# A minibinder against a PASTA domain-containing protein

The starting design is a helical minibinder of 80 residues that rests its second and third helices against a PASTA domain-containing protein from Actinomycetota. The target sequence may represent just one domain of that protein.

Target: MAVAPPAADVPNVIGLTEAEAKQTATGLGFGVDVEIVQNPEPDGEQRPGRVWAQDPSPDTPGDGIDTVRLRVNPEPEPEPDPEDD

Starting design: SIRREVERLTRELERRKGRGRRRILVGNAIRALRKADSPERILRISENLIRVLEGSEDGDPDVIRSVRDFYRRIRALAAQ

Co-folded model of the target and the binder:
């Protein structure tokens, strides 16, 4: 009978910028929930603005999955330093 | 056929996926296209890849053009 199209697998977004990761996942039909938190693992992905954890893991079948949760290193947005210019 | 077009594009993408974030973005699309079992899913994956690459500093215009051409071909085949 009428069957909803199968969901895509969860994409691998580790290492992407937050914007890239959100666009990748939403384009495949997933919602995205982002937590800005610094990766505590010093040998892991430490660069600002990059995804270092995701749930579900990459390539998990997407059936029954509404949202991919991401942890993203904070991007510093330093206030402008007092400058002469 | 649609399947032949997918194999042609995925081989081209493998050769041109580069490094860094582009490699990740293109790799996601290759894996998704290989698993896709409907033209609707293939078109969605292709459109998503185009959007992501256009928004990325690492987007390669030649890769984007190849995926756009593929998208048009799949749309034409699916409409027959």
């Amino acid at each position: 009978m009428a069957v909803a199209p199968p969901a895509a697998d969860v994409p691998n977004v580790i290492g992407l910028t937050e914007a890239e990761a959100k666009q990748t996942a939403t384009g495949l039909g997933f919602g995205v929930d982002v937590e800005i938190v610094q990766n505590p693992e010093p040998d892991g992905e430490q660069r600002p603005g990059r995804v270092w954890a995701q749930d579900p893991s990459p390539d998990t079948p997407g059936d029954g999955i509404d949202t991919v949760r991401l942890r993203v290193n904070p991007e510093p947005e330093p206030e402008p330093d007092p400058e002469d210019d | 056929s649609i399947r032949r077009e997918v194999e042609r594009l995925t081989r081209e993408l493998e050769r041109r996926k580069g490094r860094g974030r582009r490699r990740i973005l293109v790799g996601n699309a290759i894996r998704a296209l290989r698993k896709a079992d409907s033209p609707e899913r293939i078109l969605r994956i292709s459109e998503n890849l185009i959007r992501v690459l256009e928004g990325s500093e690492d987007g390669d215009p030649d890769v984007i053009r190849s995926v756009r051409d593929f998208y048009r071909r799949i749309r034409a085949l699916a409409a027959q």

All structures and shifts in binding described here are computed predictions, unconfirmed by measurement.

On binder helix 2, R21, I24 and L25 gather around target L16. Binder R21 and L25 also lie against target E20, with which the arginine forms a salt bridge, close to the like charge of target R50. Further along, binder N28 touches target P11 and hydrogen-bonds to the backbone of target N12, while binder R31 and K35 pair with target D59 and D9, respectively.

On helix 3, binder R41 meets target P6 and A7, binder N48 meets target G27, and binder V52 meets target Q23. In the following loop, binder S56 hydrogen-bonds to target E20.

Each round alters the running best, which is initially this design.

## The contact face of helices 2 and 3

Relative to the running best, would L25F, R41Y and S56Y be expected to raise or lower binding? Lower it, most likely, and by a lot. Aromatic rings replace the leucine on target L16 and E20, the arginine bonded to the backbone of target P6, and the serine bonded to target E20. The variant cannot be placed reliably on the target. Crowding is plausible, but no change can be singled out.

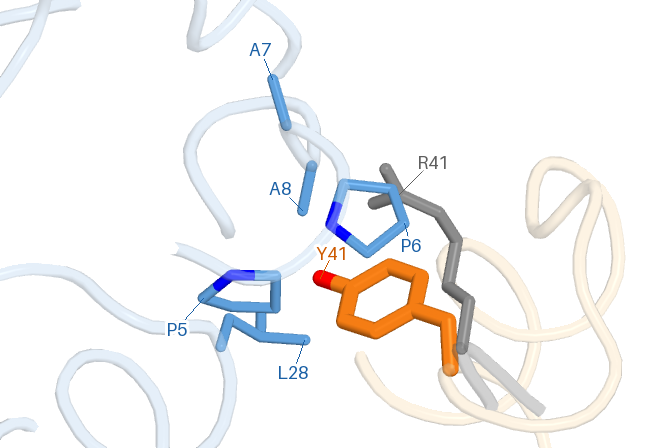
R41Y near target P6 and A7, with the old side chain in gray, the new one in orange and target residues in blue. Throughout, dashed lines are the polar contacts of just the one model drawn; the text counts only contacts that most of the models share.

What consequence do R21K and N28D have for binding? Predicted binding becomes much weaker, and no dependable pose emerges. Lysine keeps the charge that pairs with target E20 but lacks arginine's broad, flat tip. Aspartate keeps asparagine's shape but cannot donate a side-chain hydrogen bond to the backbone of target N12. Either difference could matter.

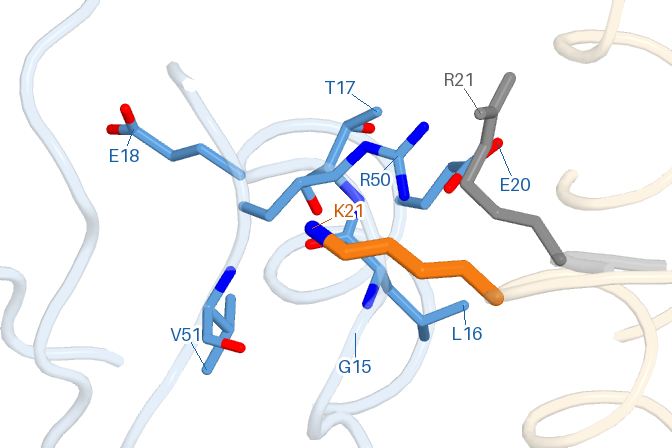
R21K, laid onto the earlier design's pose, near target L16, E20 and R50.

Is the interaction likely to be reinforced by L9F, R31N and N48G? Yes, likely reinforced. Binder position 9, on helix 1, has no lasting target contact before or after. R31N reduces the salt bridge with target D59 to a glancing touch, and N48G gives up contact with target G27, while binder K35 gains packing against target D9. These contacts do not readily explain the gain. All three changes enter the running best.

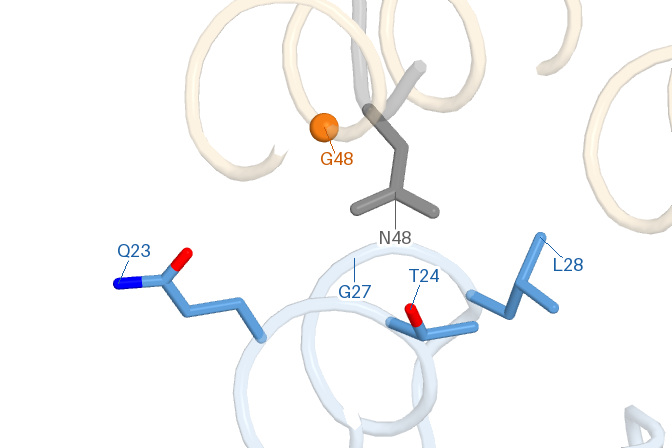
N48G near target Q23, T24, G27 and L28.

## Around target L16, E20 and P11

Does the variant with R21M and L25Y represent an improvement? No, it is predicted to be a large regression, with no trustworthy pose. In the running best, binder R21 lies across target L16, T17, E20 and R50. Methionine cannot keep its salt bridge, and tyrosine may be too large for the leucine's place beside target L16.

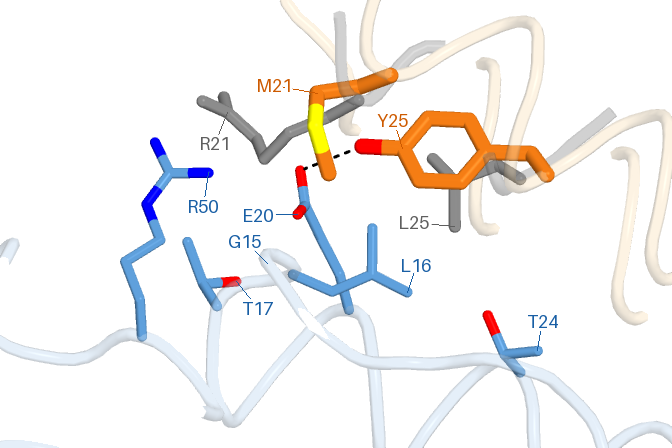
R21M and L25Y near target L16, T17, E20 and R50.

What is the likely effect of R41E, V52Y and S56V? Likely a large loss in binding. The changes reverse a charge beside target P6 and A7, add bulk where valine meets target E20 and Q23, and remove the hydroxyl bonded to target E20. The new arrangement is too uncertain to show which matters most.

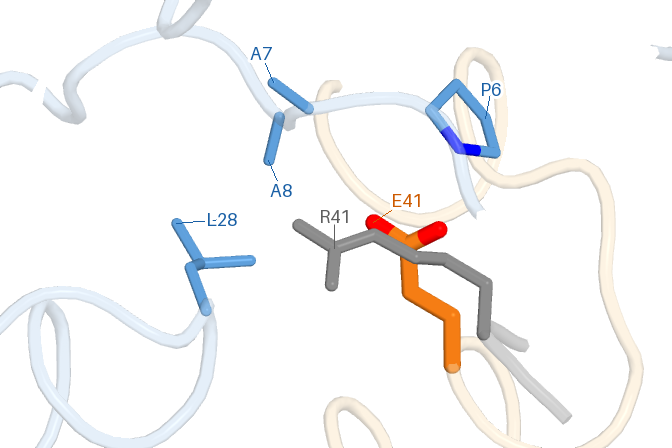
R41E near target P6, A7 and A8.

Would N28T, K35Y and R44M be expected to raise or lower binding? Most likely lower it sharply, leaving no clear pose. Binder R44 only grazes target T26 and G27. The likelier causes are therefore the loss of the amide bonded to target N12 and of the charge paired with target D9, though this round cannot separate them.

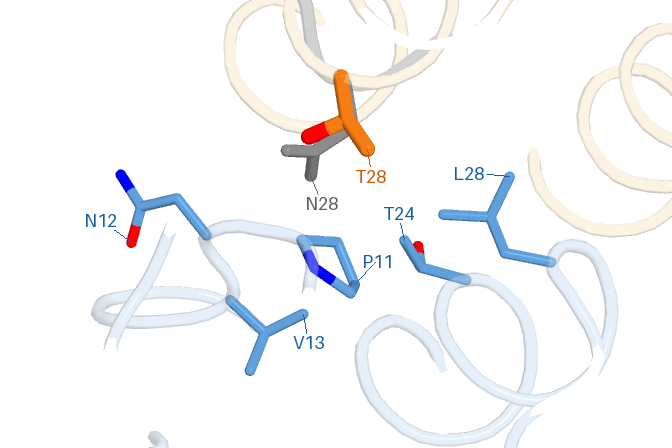
N28T, laid onto the earlier design's pose, near target P11, N12 and T24.

What does L25Q alone do to binding? Modelled binding becomes much weaker, and the binder finds no settled placement. The leucine rests against target L16 and E20. Glutamine is similar in size but polar, which suggests that this spot needs a well-fitting hydrophobic side chain to cover the target's leucine.

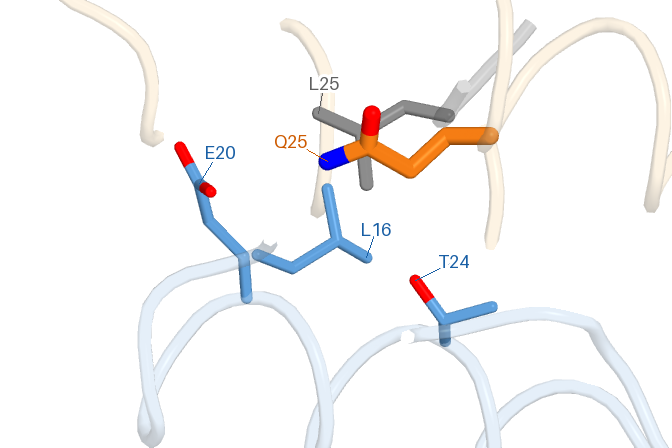
L25Q near target L16, E20 and T24.

Are R21L, R41I and R51E likely to reinforce the interaction? No, they likely undermine it severely. The binder loses the arginine paired with target E20, the one beside target P6 and A7, and one that brushes target Q23. No reliable pose remains to inspect, but shedding so much positive charge may be costly against an acidic target.

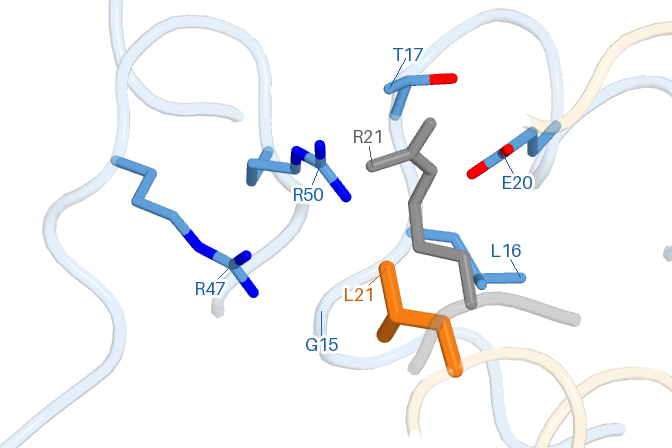
R21L near target L16, E20 and R50.

Is the variant with L25Q and G48P an improvement? No, computed binding falls steeply, with no credible pose. Replacing the leucine on target L16 and E20 with glutamine is already enough to do this. Binder G48 has no lasting contact, and proline could distort helix 3, but its own effect is hidden here.

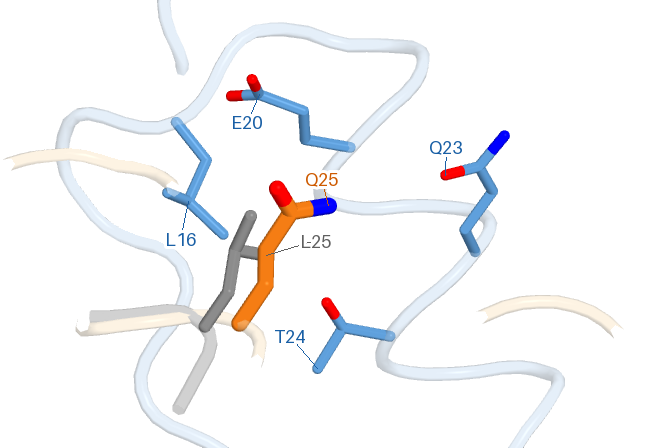
L25Q near target L16, E20, Q23 and T24.

## The rim of the interface and beyond

What is the likely effect of R22Q? Likely a gain in binding. Neither side chain at this helix 2 position keeps contact with the target, although binder S56 now packs against target E20 as well as bonding to it. The benefit appears indirect, and the contacts leave its cause open. R22Q joins the running best.

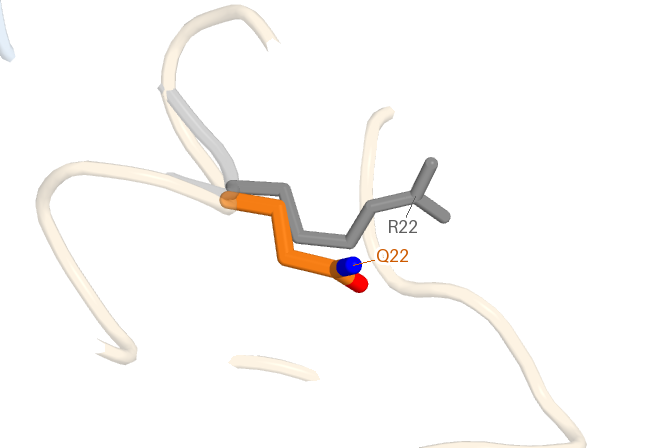
R22Q, with no target residue close enough to be drawn.

Would R41I and R44Y be expected to raise or lower binding? Lower it, most likely. R41I gives up a faint touch on target P6 and A7. The tyrosine, where arginine only skimmed the surface, hydrogen-bonds to the backbone of target T26 and rests on target G27 and L28. The contacts do not explain the loss, a reminder that a fuller-looking interface can fare worse.

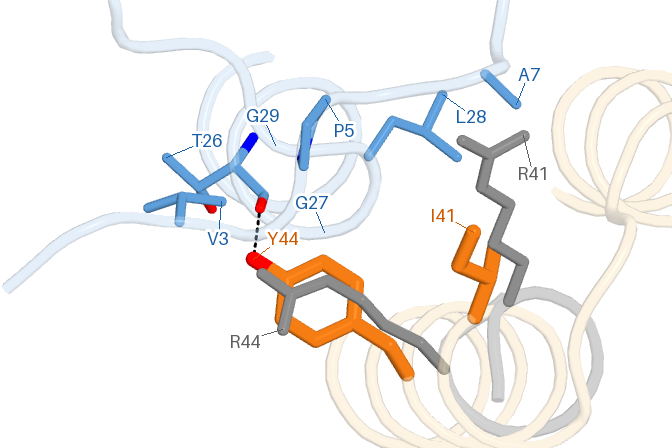
R44Y and R41I near target A7, T26, G27 and L28.

What consequence do E5D and D58E have? Predicted binding becomes stronger. Both keep their negative charge, one shortening a side chain on helix 1 and the other lengthening one in a loop. Neither position holds a target contact before or after, so the interface offers no explanation. Both are carried into the running best.

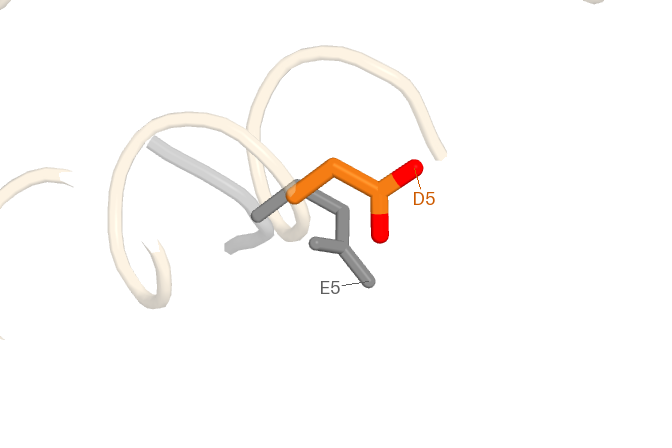
E5D, with no target residue near enough to appear.

## The side chains facing target N12, L16 and E20

Is the interaction likely to be reinforced by R21N, I24V and R41K? No, it is likely much undermined. Binder N21 still touches target L16 and hydrogen-bonds to target E20 and R50, but the salt bridge and the contact with target T17 are gone. Binder V24 stays on target L16, while R41K loses a marginal touch on target P6. Neutral hydrogen bonds may be a poor substitute for the charge pair, though the other changes could contribute.

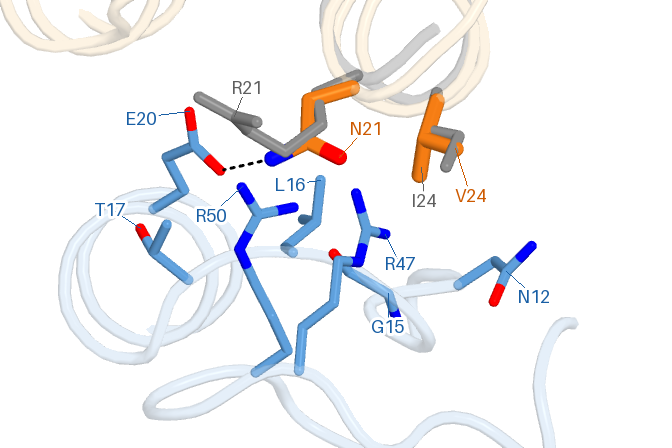
R21N and I24V near target L16, T17, E20 and R50.

Does the variant with R41N and V52Y represent an improvement? No, a large regression is predicted, and its placement is uncertain. Binder R41 hardly reaches target P6, whereas binder V52 sits against target E20 and Q23. Both variants containing V52Y fare badly, suggesting too little room for a ring, but neither isolates it.

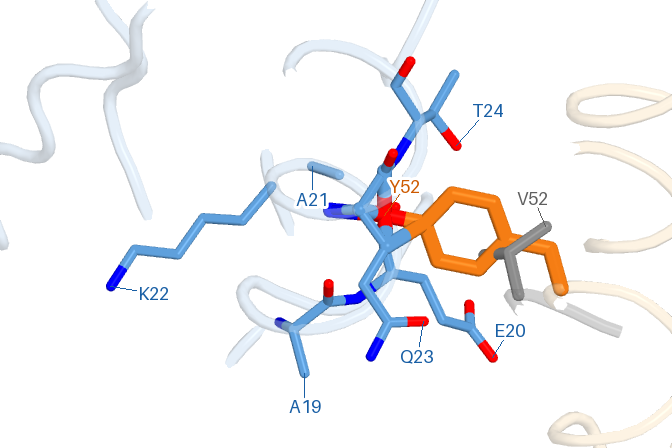
V52Y near target E20, Q23 and T24.

What is the likely effect of N28S? Likely a large loss in binding, with no well-defined pose. The asparagine fits against target P11 and T24 while bonding to the backbone of target N12. Serine is polar too, but shorter. Together with the aspartate and threonine variants, this suggests that both the amide's reach and its ability to donate a hydrogen bond matter.

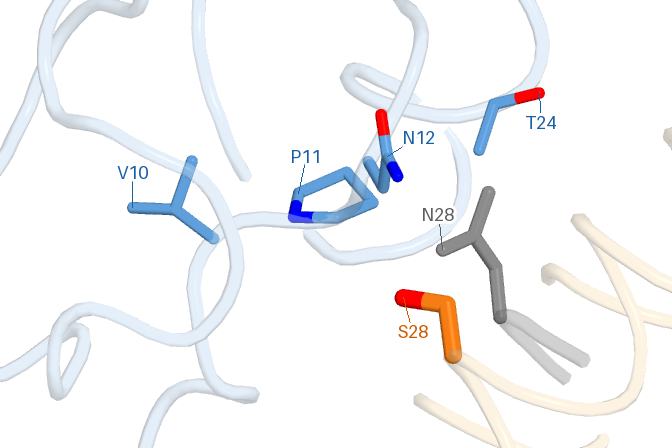
N28S near target P11, N12 and T24.

Would R21G, Q22L and K35R be expected to raise or lower binding? Most likely lower it greatly, again without a reliable pose. Glycine removes the whole side chain spanning target L16 and E20 and may loosen helix 2. That seems the likeliest cause, since binder Q22 has no lasting contact and K35R preserves the charge facing target D9, but it is unproven.

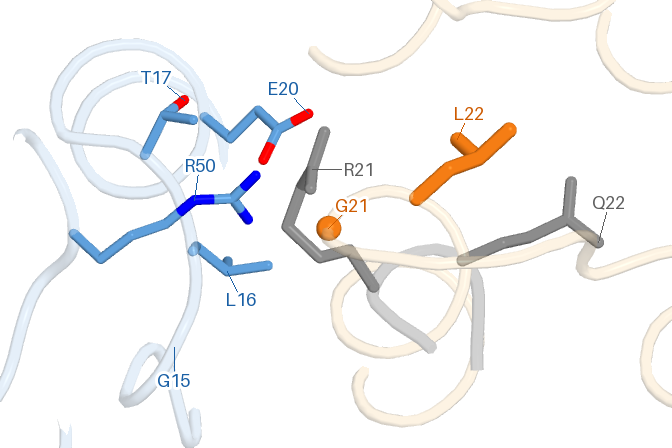
R21G and Q22L, shown with target L16, T17, E20 and R50.

What consequence do R21E, N31H and R41I have? Computed binding becomes much weaker. Binder E21 stays on target L16 and forms a salt bridge with target R50, but now sets a negative charge beside target E20. N31H trades a light touch on target D59 for a hydrogen bond and packing with target D9, and binder I41 meets target P5. One reading is that pairing with target E20 is worth more than pairing with target R50.

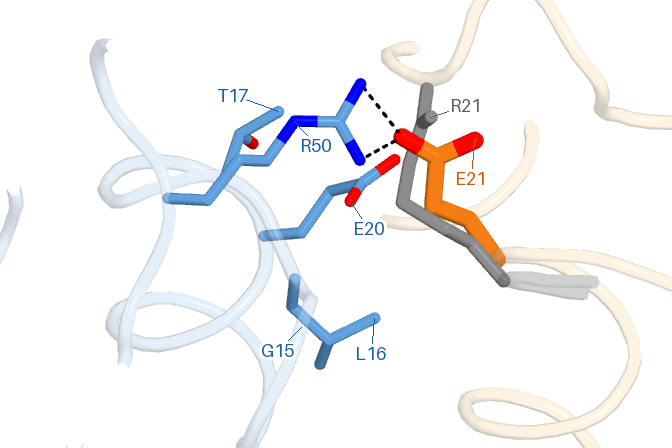
R21E near target L16, E20 and R50.

Is I24M likely to reinforce the interaction? No, it likely leaves it about as it is. Methionine keeps isoleucine's contact with target L16 and extends to target N12 and V13. The site seems to accept a longer hydrophobic side chain without rewarding it, and the running best keeps I24.

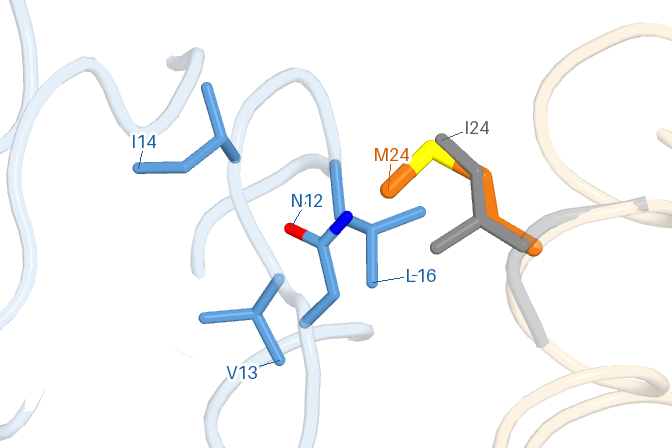
I24M near target N12, V13 and L16.

Does the S56A variant represent an improvement? No, it is a large predicted regression. Serine hydrogen-bonds to target E20 and nestles against it, whereas alanine scarcely reaches it. Since only the hydroxyl is removed, that bond is probably an important anchor, consistent with the losses in the rounds containing S56Y and S56V.

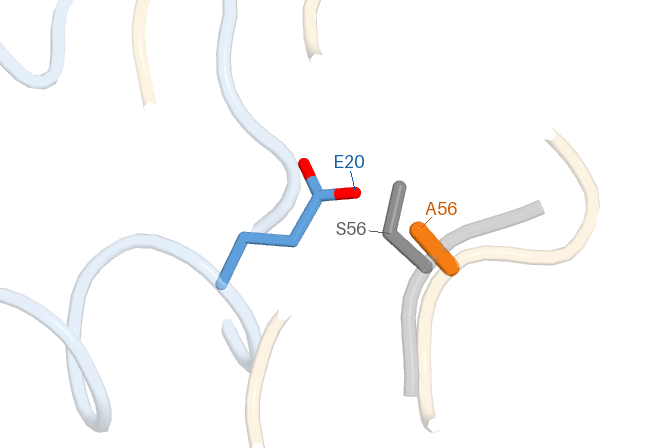
S56A near target E20.

## The whole interface

The overall best design carries E5D, L9F, R22Q, R31N, N48G and D58E. It has a confidently modelled interface and is predicted to bind far better than the start, although none of the changed residues makes a firm target contact.

Final design: SIRRDVERFTRELERRKGRGRQRILVGNAINALRKADSPERILRISEGLIRVLEGSEEGDPDVIRSVRDFYRRIRALAAQ

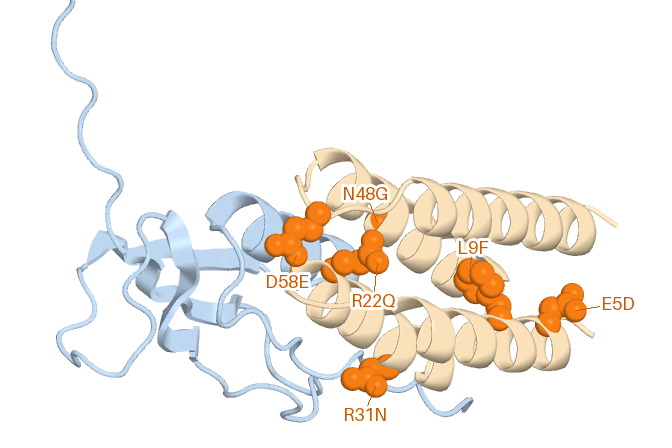
The final complex, with the target in pale blue, the binder in pale orange and side chains that differ from the start as orange spheres.

The predictions favor a binder that covers target L16 with aliphatic side chains and gives target E20 well-placed polar partners. Single changes make the clearest case for a hydrophobic leucine at binder position 25, an asparagine at 28 to reach the backbone of target N12, and a small hydroxyl at 56 for target E20. Binder position 24 accepts isoleucine or methionine.

Combined changes argue less directly for arginine at binder position 21 to pair with target E20, a compact valine at 52 against target E20 and Q23, and lysine at 35 for target D9 and the backbone of target A7.

The predictions disfavor glutamine at binder position 25, trimming 28 or 56 and, more tentatively, replacing arginine at 21 or putting aromatic rings at 25, 52 or 56. They favor keeping this core intact and seeking gains at the rim and away from the contact surface.